# Fitting a nanobody to ChbR, mutation by mutation

How does a binder cover greasy side chains when polar groups sit right among them? That is the problem at this largely helical site on ChbR, a DNA-binding transcriptional regulator from Flavobacteriaceae. Burying hydrocarbon is favorable, but any polar group that loses its water needs a new partner.

The target sequence: MKQNDLSKEFGTNSNYLSKVINNYKDKNFSQYLNDLRIDFTIDKLQKDKKFRKYTIKAIAEEVGFNNPDSFSKAFYAKTNLHPSFFIKKITETENNKITEKQ

The starting binder, a 121-residue nanobody: EVQLVESGGGVVQPGGSLRLSCAASGFTLSNANMSWVRQAPGKGPEWVSAIYVYLPGGYYADSVKGRFTISRDNSKNTLYLQMNSLRPEDTALYYCAKDLVDIEPEYFDISSQGTLVTVSS

A model of the two together, with the target as the first chain:
């Protein structure tokens, strides 16, 4: 990778560009990590009936969120469903056994 | 641009059947939570049925459970509502919605024209 003729702005522009890139990466990484945490949450709720009985706070802590509000926001952002609604519905689905094909 | 186009409505006698369609464009239907909502004359919107990406099966309001079936055909990117044993109180404008923010009626954001179902003797 060759250094171009912006070298006289190198100190200032490099620091500014690094700060912008780091902020962008931090936002993308945080969103990515939260997405993985929510995927784990969904998978565990589907497979582990004991987990469904946890409070939202306990679920949030178990899957790595700092607080239940952050968990609920990330869960809603991914699923467009609130966590308590999702848990209620998955419990209903297992009781009712619906045969619709997807 | 997200678009939803409903069709299949019409006039039918009590006890009859209709199948509503909701053709989706601008997104993959199987990746979205999809709902059917209806609005009867002089009433507010009422949630009817939904299918959710992360949950199996279909979900129904008590008033339609056992009579209506939600389904989708991913190859046609189309959502369906099979309506059987229709009653006069099912008369309404029916529309589909993508990823409703909340299931409470006051939060419904409906941007499609819908399809009219009239059940009369």
């Amino acid at each position: 990778m060759k250094q171009n003729d912006l070298s006289k702005e190198f100190g200032t522009n490099s620091n500014y560009l690094s700060k912008v890139i780091n902020n962008y990466k931090d936002k993308n990484f945080s969103q990515y990590l939260n997405d993985l945490r929510i995927d784990f949450t969904i998978d565990k709720l589907q497979k582990d009936k004991k987990f469904r009985k946890y409070t939202i706070k306990a679920i949030a802590e178990e899957v790595g969120f700092n607080n239940p509000d952050s968990f609920s926001k990330a869960f809603y952002a991914k699923t467009n469903l609130h966590p308590s609604f999702f848990i209620k519905k998955i419990t209903e689905t297992e009781n009712n056994k619906i045969t619709e094909k997807q | 641009e997200v678009q939803l186009v409903e069709s299949g409505g019409g006039v039918v006698q009590p006890g009859g059947s209709l199948r509503l369609s909701c053709a989706a464009s601008g997104f993959t239907l199987s990746n979205a939570n999809m709902s059917w909502v209806r609005q009867a004359p002089g009433k507010g919107p009422e949630w009817v049925s939904a299918i959710y990406v992360y949950l199996p099966g279909g979900y129904y309001a008590d008033s339609v459970k056992g009579r209506f079936t939600i389904s989708r055909d991913n190859s046609k990117n189309t959502l369906y509502l099979q309506m059987n044993s229709l009653r006069p109180e099912d008369t309404a404008l029916y529309y589909c919605a993508k990823d409703l923010v909340d299931i409470e009626p006051e939060y419904f954001d409906i941007s499609s024209q819908g399809t009219l179902v009239t059940v009369s003797s």

Every structure and change in binding described here is computed, not measured. Each mutant is built on the best binder so far, called the parent sequence, and all mutations are in the binder.

## Glycine in place of Leu55, valine in place of Gly57

Leu55 rests against the target's Phe86, Lys89 and Ile90, while Gly57 grazes target Glu100. Would you expect these mutations to improve, impair or maintain binding?

They are predicted to impair it severely, and no reliable pose emerges. Losing leucine's hydrophobic bulk is a plausible cause, though the valine may contribute.

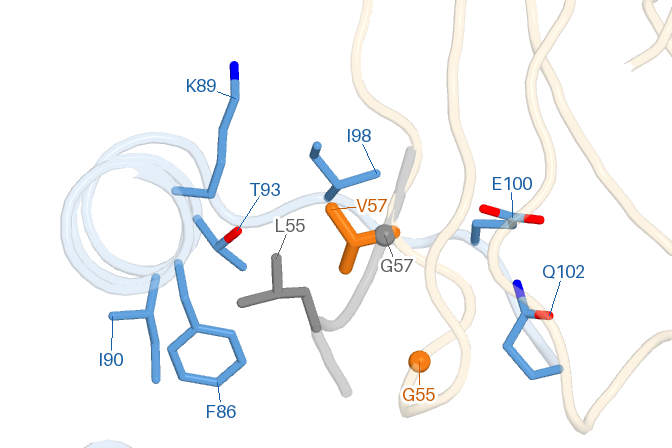
Glycine in place of Leu55 and valine in place of Gly57, laid onto the parent's pose near target Phe86, Lys89 and Ile90, with old side chains gray, new ones orange and target residues blue. In every panel, a dashed line is a polar contact in that particular model; the text counts only contacts that most of the models share.

## Tryptophan in place of Tyr54

Tyr54 lies against target Ile42, Thr79 and Phe86, and its backbone hydrogen-bonds to target Gln46. How does tryptophan look for binding?

Poor: predicted binding deteriorates, and the binder's placement becomes uncertain. The double ring may be too large for the space that tyrosine fills.

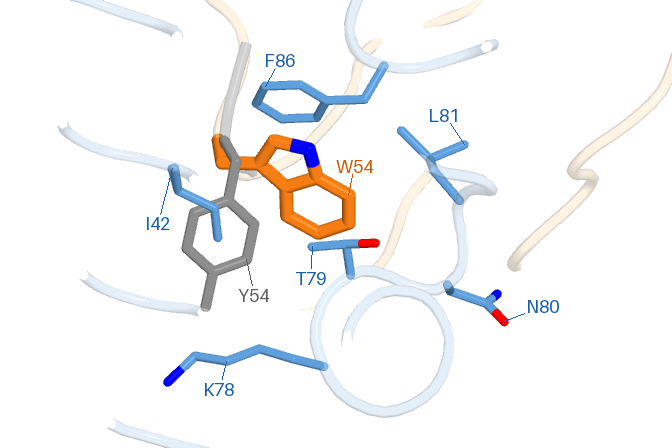
Tryptophan in place of Tyr54, near target Ile42, Thr79 and Phe86.

## Asparagine in place of Ile51

Ile51 has no lasting contact with the target. What happens to binding in this mutant?

It is predicted to stay about the same, so the parent sequence stands. Asn51 also makes no steady contact, which may explain the tolerance. Binder Tyr59 gains a hydrogen bond to the backbone of target Lys89, without evident benefit.

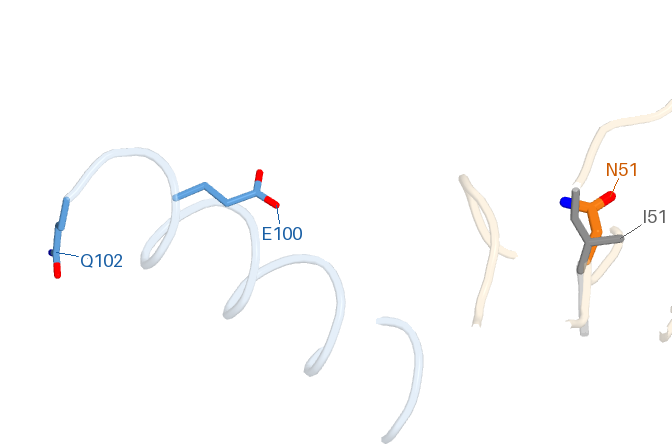
Asparagine in place of Ile51, with target Glu100 and Gln102.

## Phenylalanine in place of Asn33

Asn33 hydrogen-bonds to the backbone of target Thr79. Does phenylalanine weaken or strengthen the association?

It greatly weakens the modelled association, leaving no dependable pose. Phenylalanine cannot replace the amide's hydrogen bond, and its ring may crowd the target's backbone.

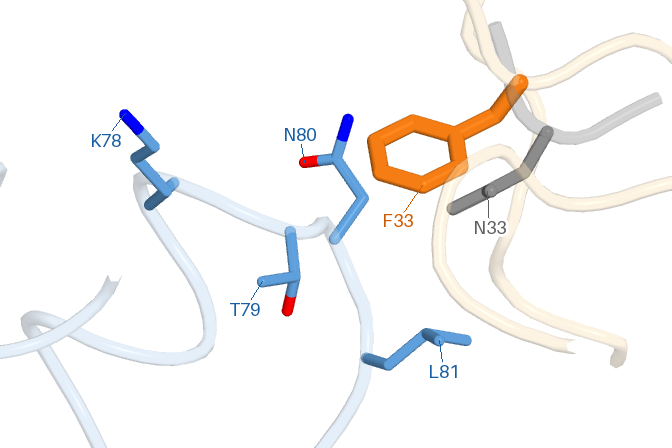
Phenylalanine in place of Asn33, near target Thr79 and Asn80.

## Threonine in place of Asn33, tryptophan in place of Tyr52

Alongside Asn33's bond to target Thr79, Tyr52 covers target Leu81 and Phe85. Is this pair likely to improve, impair or maintain binding?

Computed binding is badly impaired, with no clear docking position. Threonine is still polar and tryptophan still aromatic, so reach or shape probably matters at one position or both.

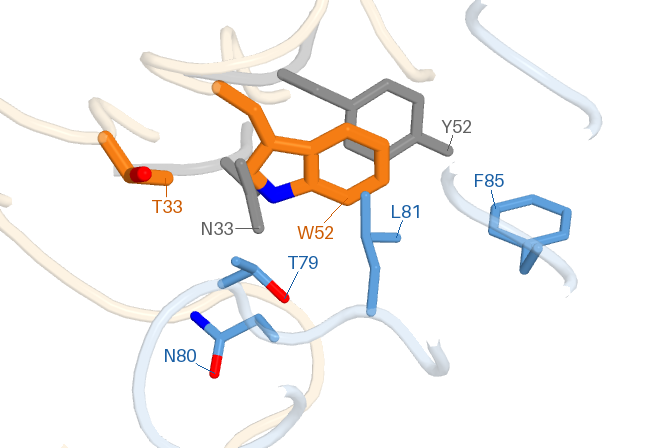
Threonine in place of Asn33 and tryptophan in place of Tyr52, near target Thr79, Leu81 and Phe85.

## Arginine in place of Asn33, threonine in place of Pro56

Asn33 meets the backbone of target Thr79, and Pro56 leans on target Thr93. How does this combination look?

Very poor: expected binding falls steeply and the pose is unresolved. Arginine may be too long for asparagine's bond, and removing proline may loosen the loop.

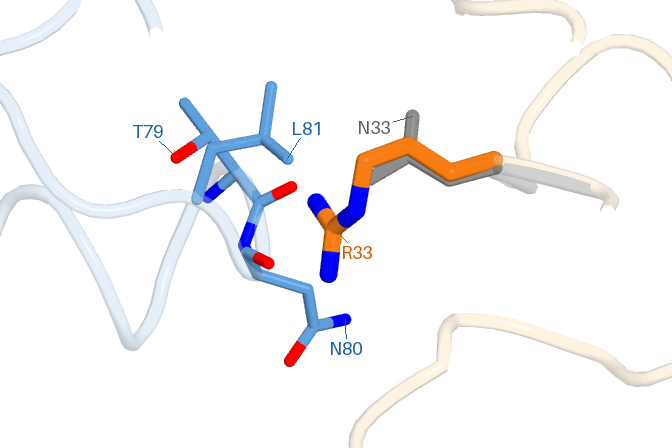
Arginine in place of Asn33, laid onto the parent's pose near target Thr79, Asn80 and Leu81.

## Methionine in place of Tyr54

Tyr54's ring sits among target Ile42, Thr79 and Phe86. What happens to binding with a flexible hydrophobic chain there?

It is predicted to drop sharply, and no convincing pose appears. Together with the milder loss for tryptophan, this suggests a preference for a flat ring of tyrosine's size.

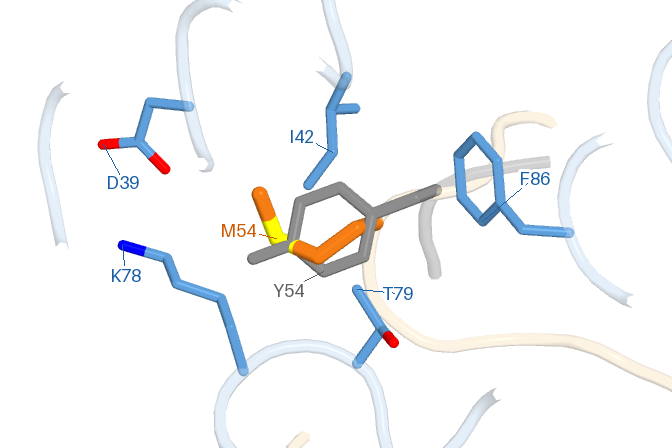
Methionine in place of Tyr54, near target Ile42, Thr79 and Phe86.

## Arginine in place of Asn33, aspartate in place of Tyr54

Both original residues touch target Thr79, and Tyr54 also reaches target Ile42 and Phe86. Do two charged replacements weaken or strengthen the association?

They weaken it greatly in the prediction, which finds no trustworthy pose. Burying aspartate against hydrocarbon is probably costly, though its effect cannot be separated from arginine's.

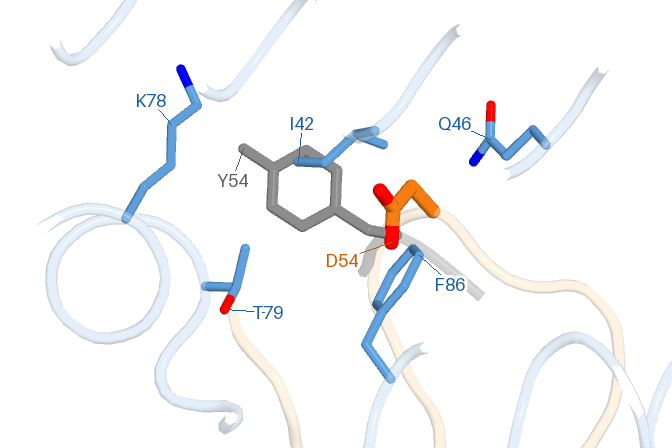
Aspartate in place of Tyr54, laid onto the parent's pose near target Ile42, Thr79 and Phe86.

## Alanine in place of Gly58

Gly58 makes no consistent target contact. Will an added methyl group improve, impair or maintain binding?

It improves predicted binding, and Ala58 joins the parent sequence. Alanine makes no steady contact either, so contacts do not explain the gain. It may help by restricting a flexible backbone.

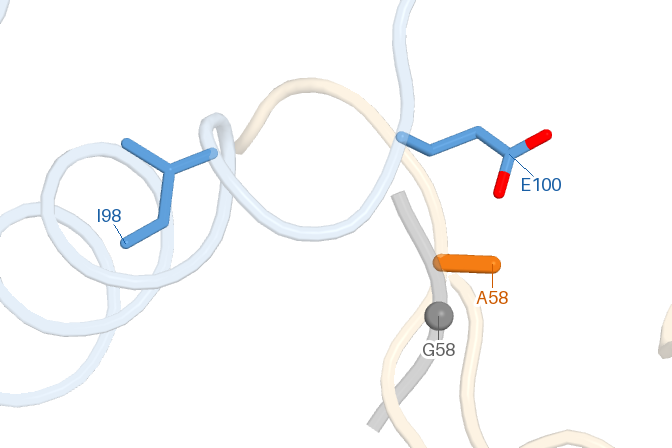
Alanine in place of Gly58, with target Ile98 and Glu100.

## Proline in place of Val101, glycine in place of Asp102

Val101 touches target Tyr76, while Asp102 has no regular partner on the target. How do these mutations look?

Promising: modelled binding improves, and both are carried forward. Pro101 still meets target Tyr76, and Gly102 brushes target Phe85. Proline followed by glycine often favors a turn, so the pair may shape the loop usefully.

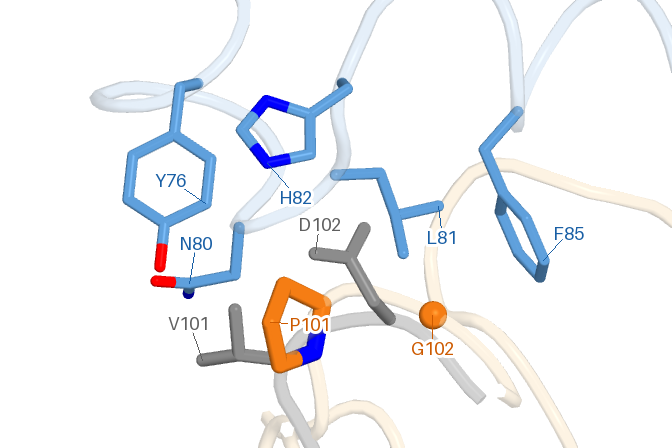
Proline in place of Val101 and glycine in place of Asp102, near target Tyr76 and Phe85.

## Aspartate in place of Tyr54, leucine in place of Asp99

Tyr54 now contacts target Lys78 as well as its earlier partners, and Asp99 rests on target Asn80. What happens to binding?

Computed binding goes far down, with no settled pose. The likely trouble is mismatched chemistry, with a charge facing a greasy patch and hydrocarbon facing an amide.

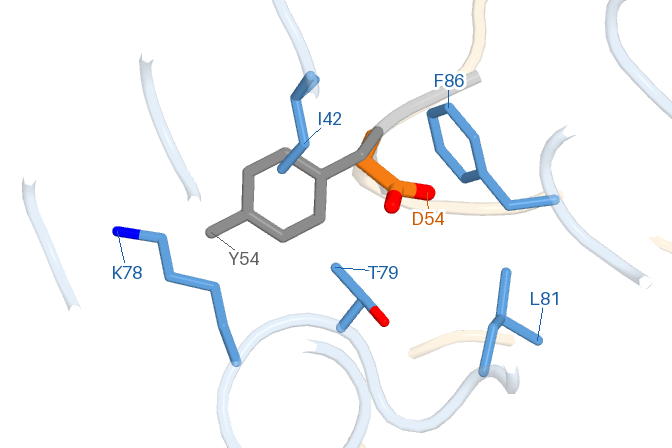
Aspartate in place of Tyr54, laid onto the parent's pose near target Ile42, Lys78 and Phe86.

## Glutamate in place of Pro56, aspartate in place of Gly102

In this parent sequence Pro56 has no persistent contact, and Gly102 only skims target Phe85. Do two acids weaken or strengthen the association?

They are predicted to do neither, and are not kept. Glu56 forms a salt bridge with target Lys97. Asp102 hydrogen-bonds to the backbone and side chain of target His82 and presses against that residue and target Phe85. However, binder Pro101 leaves target Tyr76 and binder Ile103 leaves target Phe85, so lost packing may cancel the polar gains.

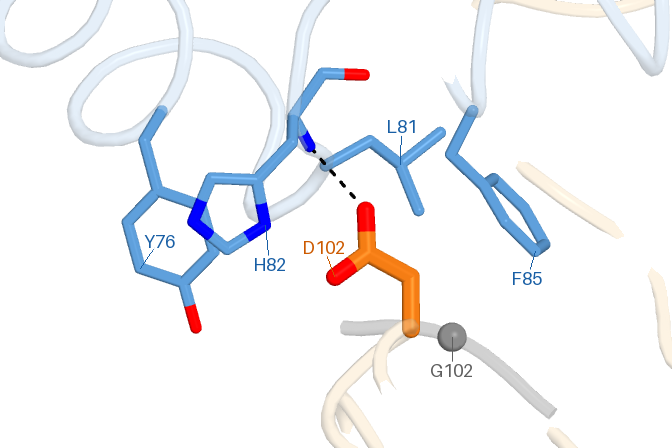
Aspartate in place of Gly102, near target His82 and Phe85.

## Asparagine in place of both Tyr52 and Asp99

Tyr52 covers target Leu81 and Phe85, and Asp99 adjoins target Asn80. Should two amides improve, impair or maintain binding?

They impair predicted binding, and the pose shifts. Asn52 keeps target Leu81 and bonds to the backbone of target Thr79, but loses target Phe85. Asn99 stays on target Asn80.

New contacts appear elsewhere, including a hydrogen bond from binder Asn33 to target Asn80. Yet binder Tyr54 loses target Gln46 and Phe86, and binder Leu55 loses target Ile90. The ring at 52 may help position its neighbors, though it is not tested alone.

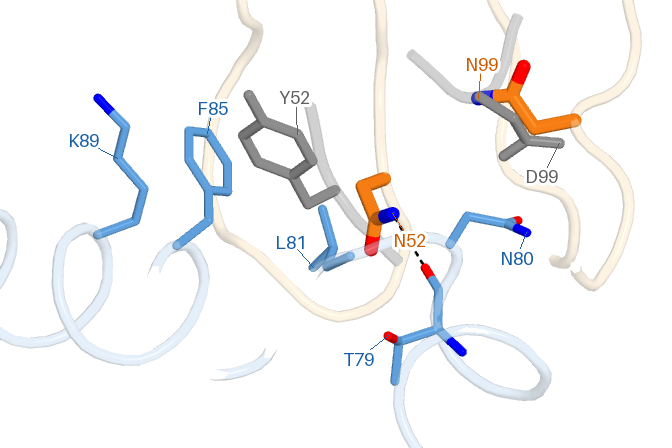
Asparagine in place of both Tyr52 and Asp99, near target Thr79, Asn80, Leu81 and Phe85.

## Glycine in place of Asn33, histidine in place of Leu55

Asn33 bonds to target Thr79, while Leu55 nestles against target Phe86, Lys89 and Ile90. How does this mutant look?

Very poor: modelled binding deteriorates greatly, and the binder cannot be placed with confidence. Glycine has no side chain to hydrogen-bond, and histidine is more polar than leucine. Either could account for the loss.

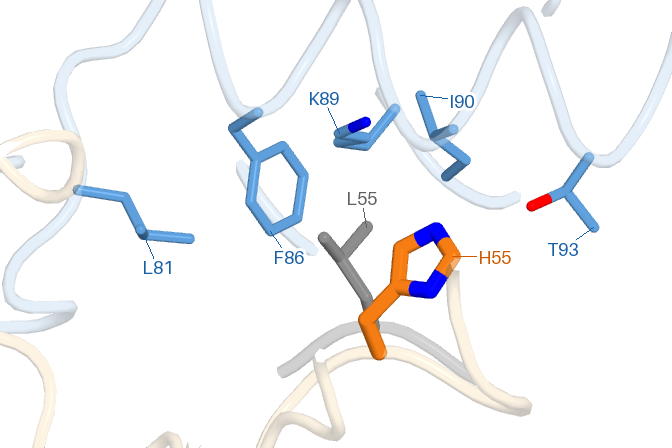
Histidine in place of Leu55, laid onto the parent's pose near target Phe86, Lys89 and Ile90.

## Phenylalanine in place of Leu29, lysine in place of Pro101

Leu29 has no stable target contact, and Pro101 sits against target Tyr76. What happens to binding here?

It is expected to go down. Lys101 only grazes target Tyr76, and binder Ile103 comes off target Phe85. Proline may have held this loop in shape, although Phe29 could also play a part.

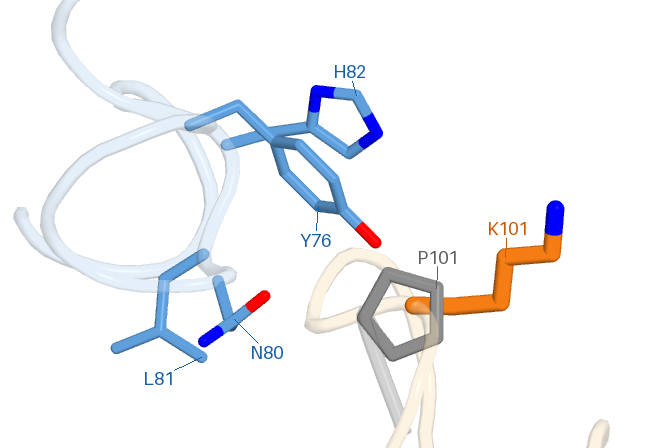
Lysine in place of Pro101, near target Tyr76 and His82.

## Isoleucine in place of Leu55, threonine in place of Ile103

Leu55 contacts target Phe86, Lys89 and Ile90, and Ile103 contacts target Phe85. Does this pair weaken or strengthen the association?

It strengthens the predicted association, and both mutations enter the parent sequence. Each new residue keeps the same partners, while binder Tyr59 gains a hydrogen bond to the backbone of target Lys89. That bond brought no benefit in the Asn51 mutant, so a subtler improvement in fit may be involved.

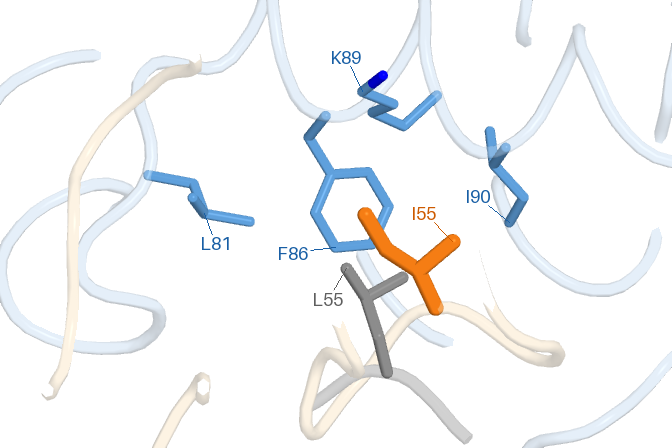
Isoleucine in place of Leu55, near target Phe86, Lys89 and Ile90.

## Serine in place of Asp99, alanine in place of Pro101

Asp99 meets target Asn80, and Pro101 meets target Tyr76. Would smaller residues improve, impair or maintain binding?

They severely impair computed binding and leave the pose in doubt. Shorter reach, a more mobile loop or both may be responsible.

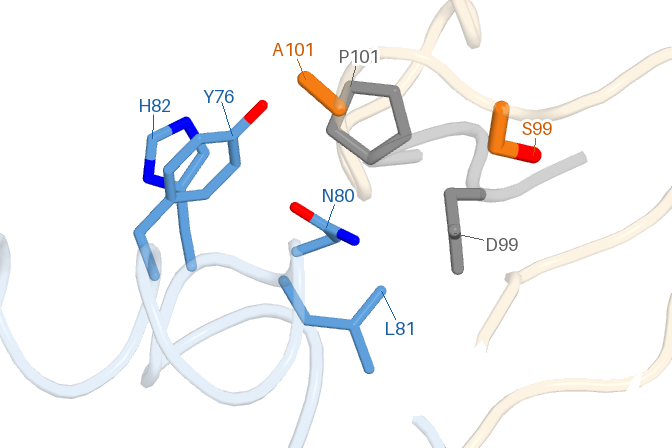
Serine in place of Asp99 and alanine in place of Pro101, near target Tyr76 and Asn80.

## Leucine in place of Ile55, valine in place of Pro101

Ile55 lies on target Phe86, Lys89 and Ile90, and Pro101 on target Tyr76. How does restoring the starting residues look?

Very poor, with a large loss in predicted binding. Both replacements keep the same partners, so the contacts offer no explanation.

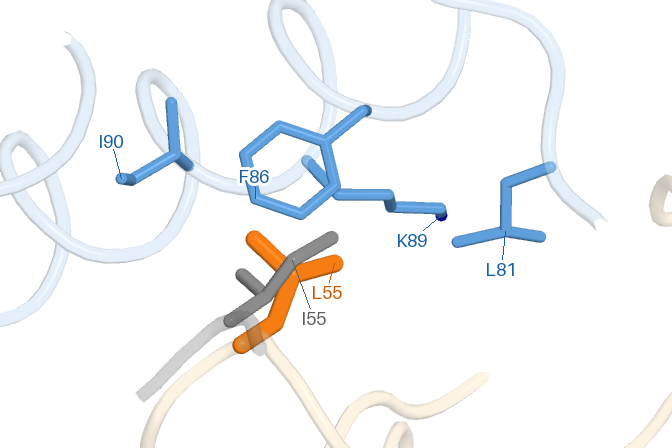
Leucine in place of Ile55, near target Phe86, Lys89 and Ile90.

## Valine in place of Pro101, isoleucine in place of Thr103

Pro101 touches target Tyr76, and Thr103 touches target Phe85. What happens to binding when these two revert?

It is predicted to fall a long way. Both contacts survive, but binder Tyr54 loses target Phe86, binder Ile55 trades target Ile90 for target Leu81, and binder Tyr59 loses its bond to target Lys89. This mutant and the previous one share Val101, which suggests, without isolating it, that proline helps seat the binder.

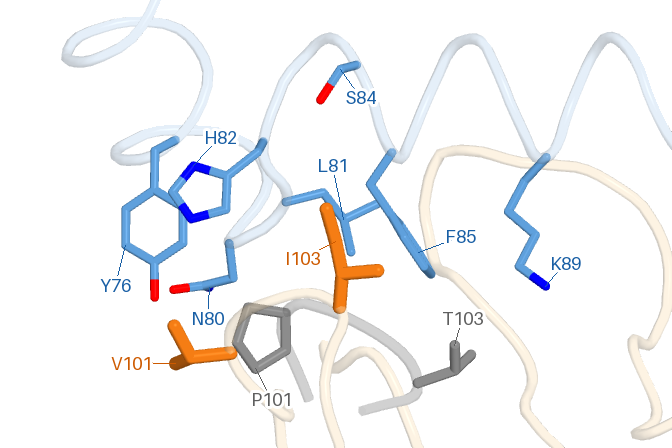
Valine in place of Pro101 and isoleucine in place of Thr103, near target Tyr76 and Phe85.

## The resulting design and what the target favors

The best design overall: EVQLVESGGGVVQPGGSLRLSCAASGFTLSNANMSWVRQAPGKGPEWVSAIYVYIPGAYYADSVKGRFTISRDNSKNTLYLQMNSLRPEDTALYYCAKDLPGTEPEYFDISSQGTLVTVSS

It differs from the start by Ile55, Ala58, Pro101, Gly102 and Thr103. Its predicted binding is far better, and its interface is modelled with moderate confidence.

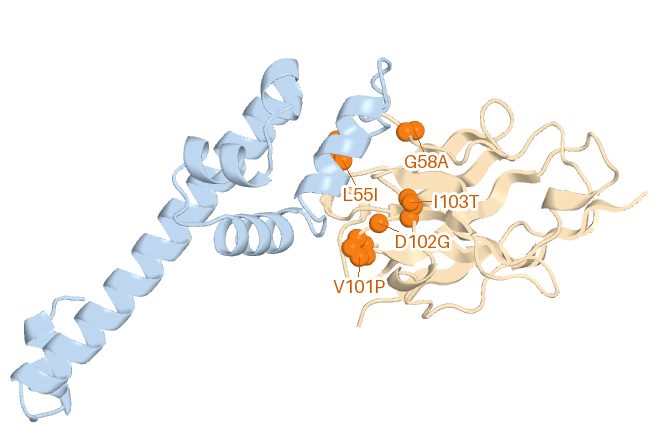
The whole final complex, with the target pale blue, the binder pale orange and side chains that differ from the start as orange spheres.

The predictions favor a closely fitted hydrophobic surface on the binder. Tyrosine at 52 covers target Leu81 and Phe85, tyrosine at 54 meets target Ile42, Thr79 and Phe86, and a branched aliphatic chain at 55 fits against target Phe86, Lys89 and Ile90. Polar partners complete the fit: binder Asn33 and Tyr59 bond to the backbones of target Thr79 and Lys89, and binder Asp99 rests on target Asn80.

They also favor residues that may set loop shape: alanine at binder position 58, and proline, glycine and threonine at 101 to 103, facing target Tyr76 and Phe85. Single mutations support the choices at 33, 54 and 58, while the rest depend on paired mutations or contacts alone.

The predictions argue against replacing binder Asn33 or Tyr54, putting charged or small polar residues on the hydrophobic patch, or removing binder Pro101. Extra hydrogen bonds and salt bridges bring no predicted gain here when packing is lost along the way.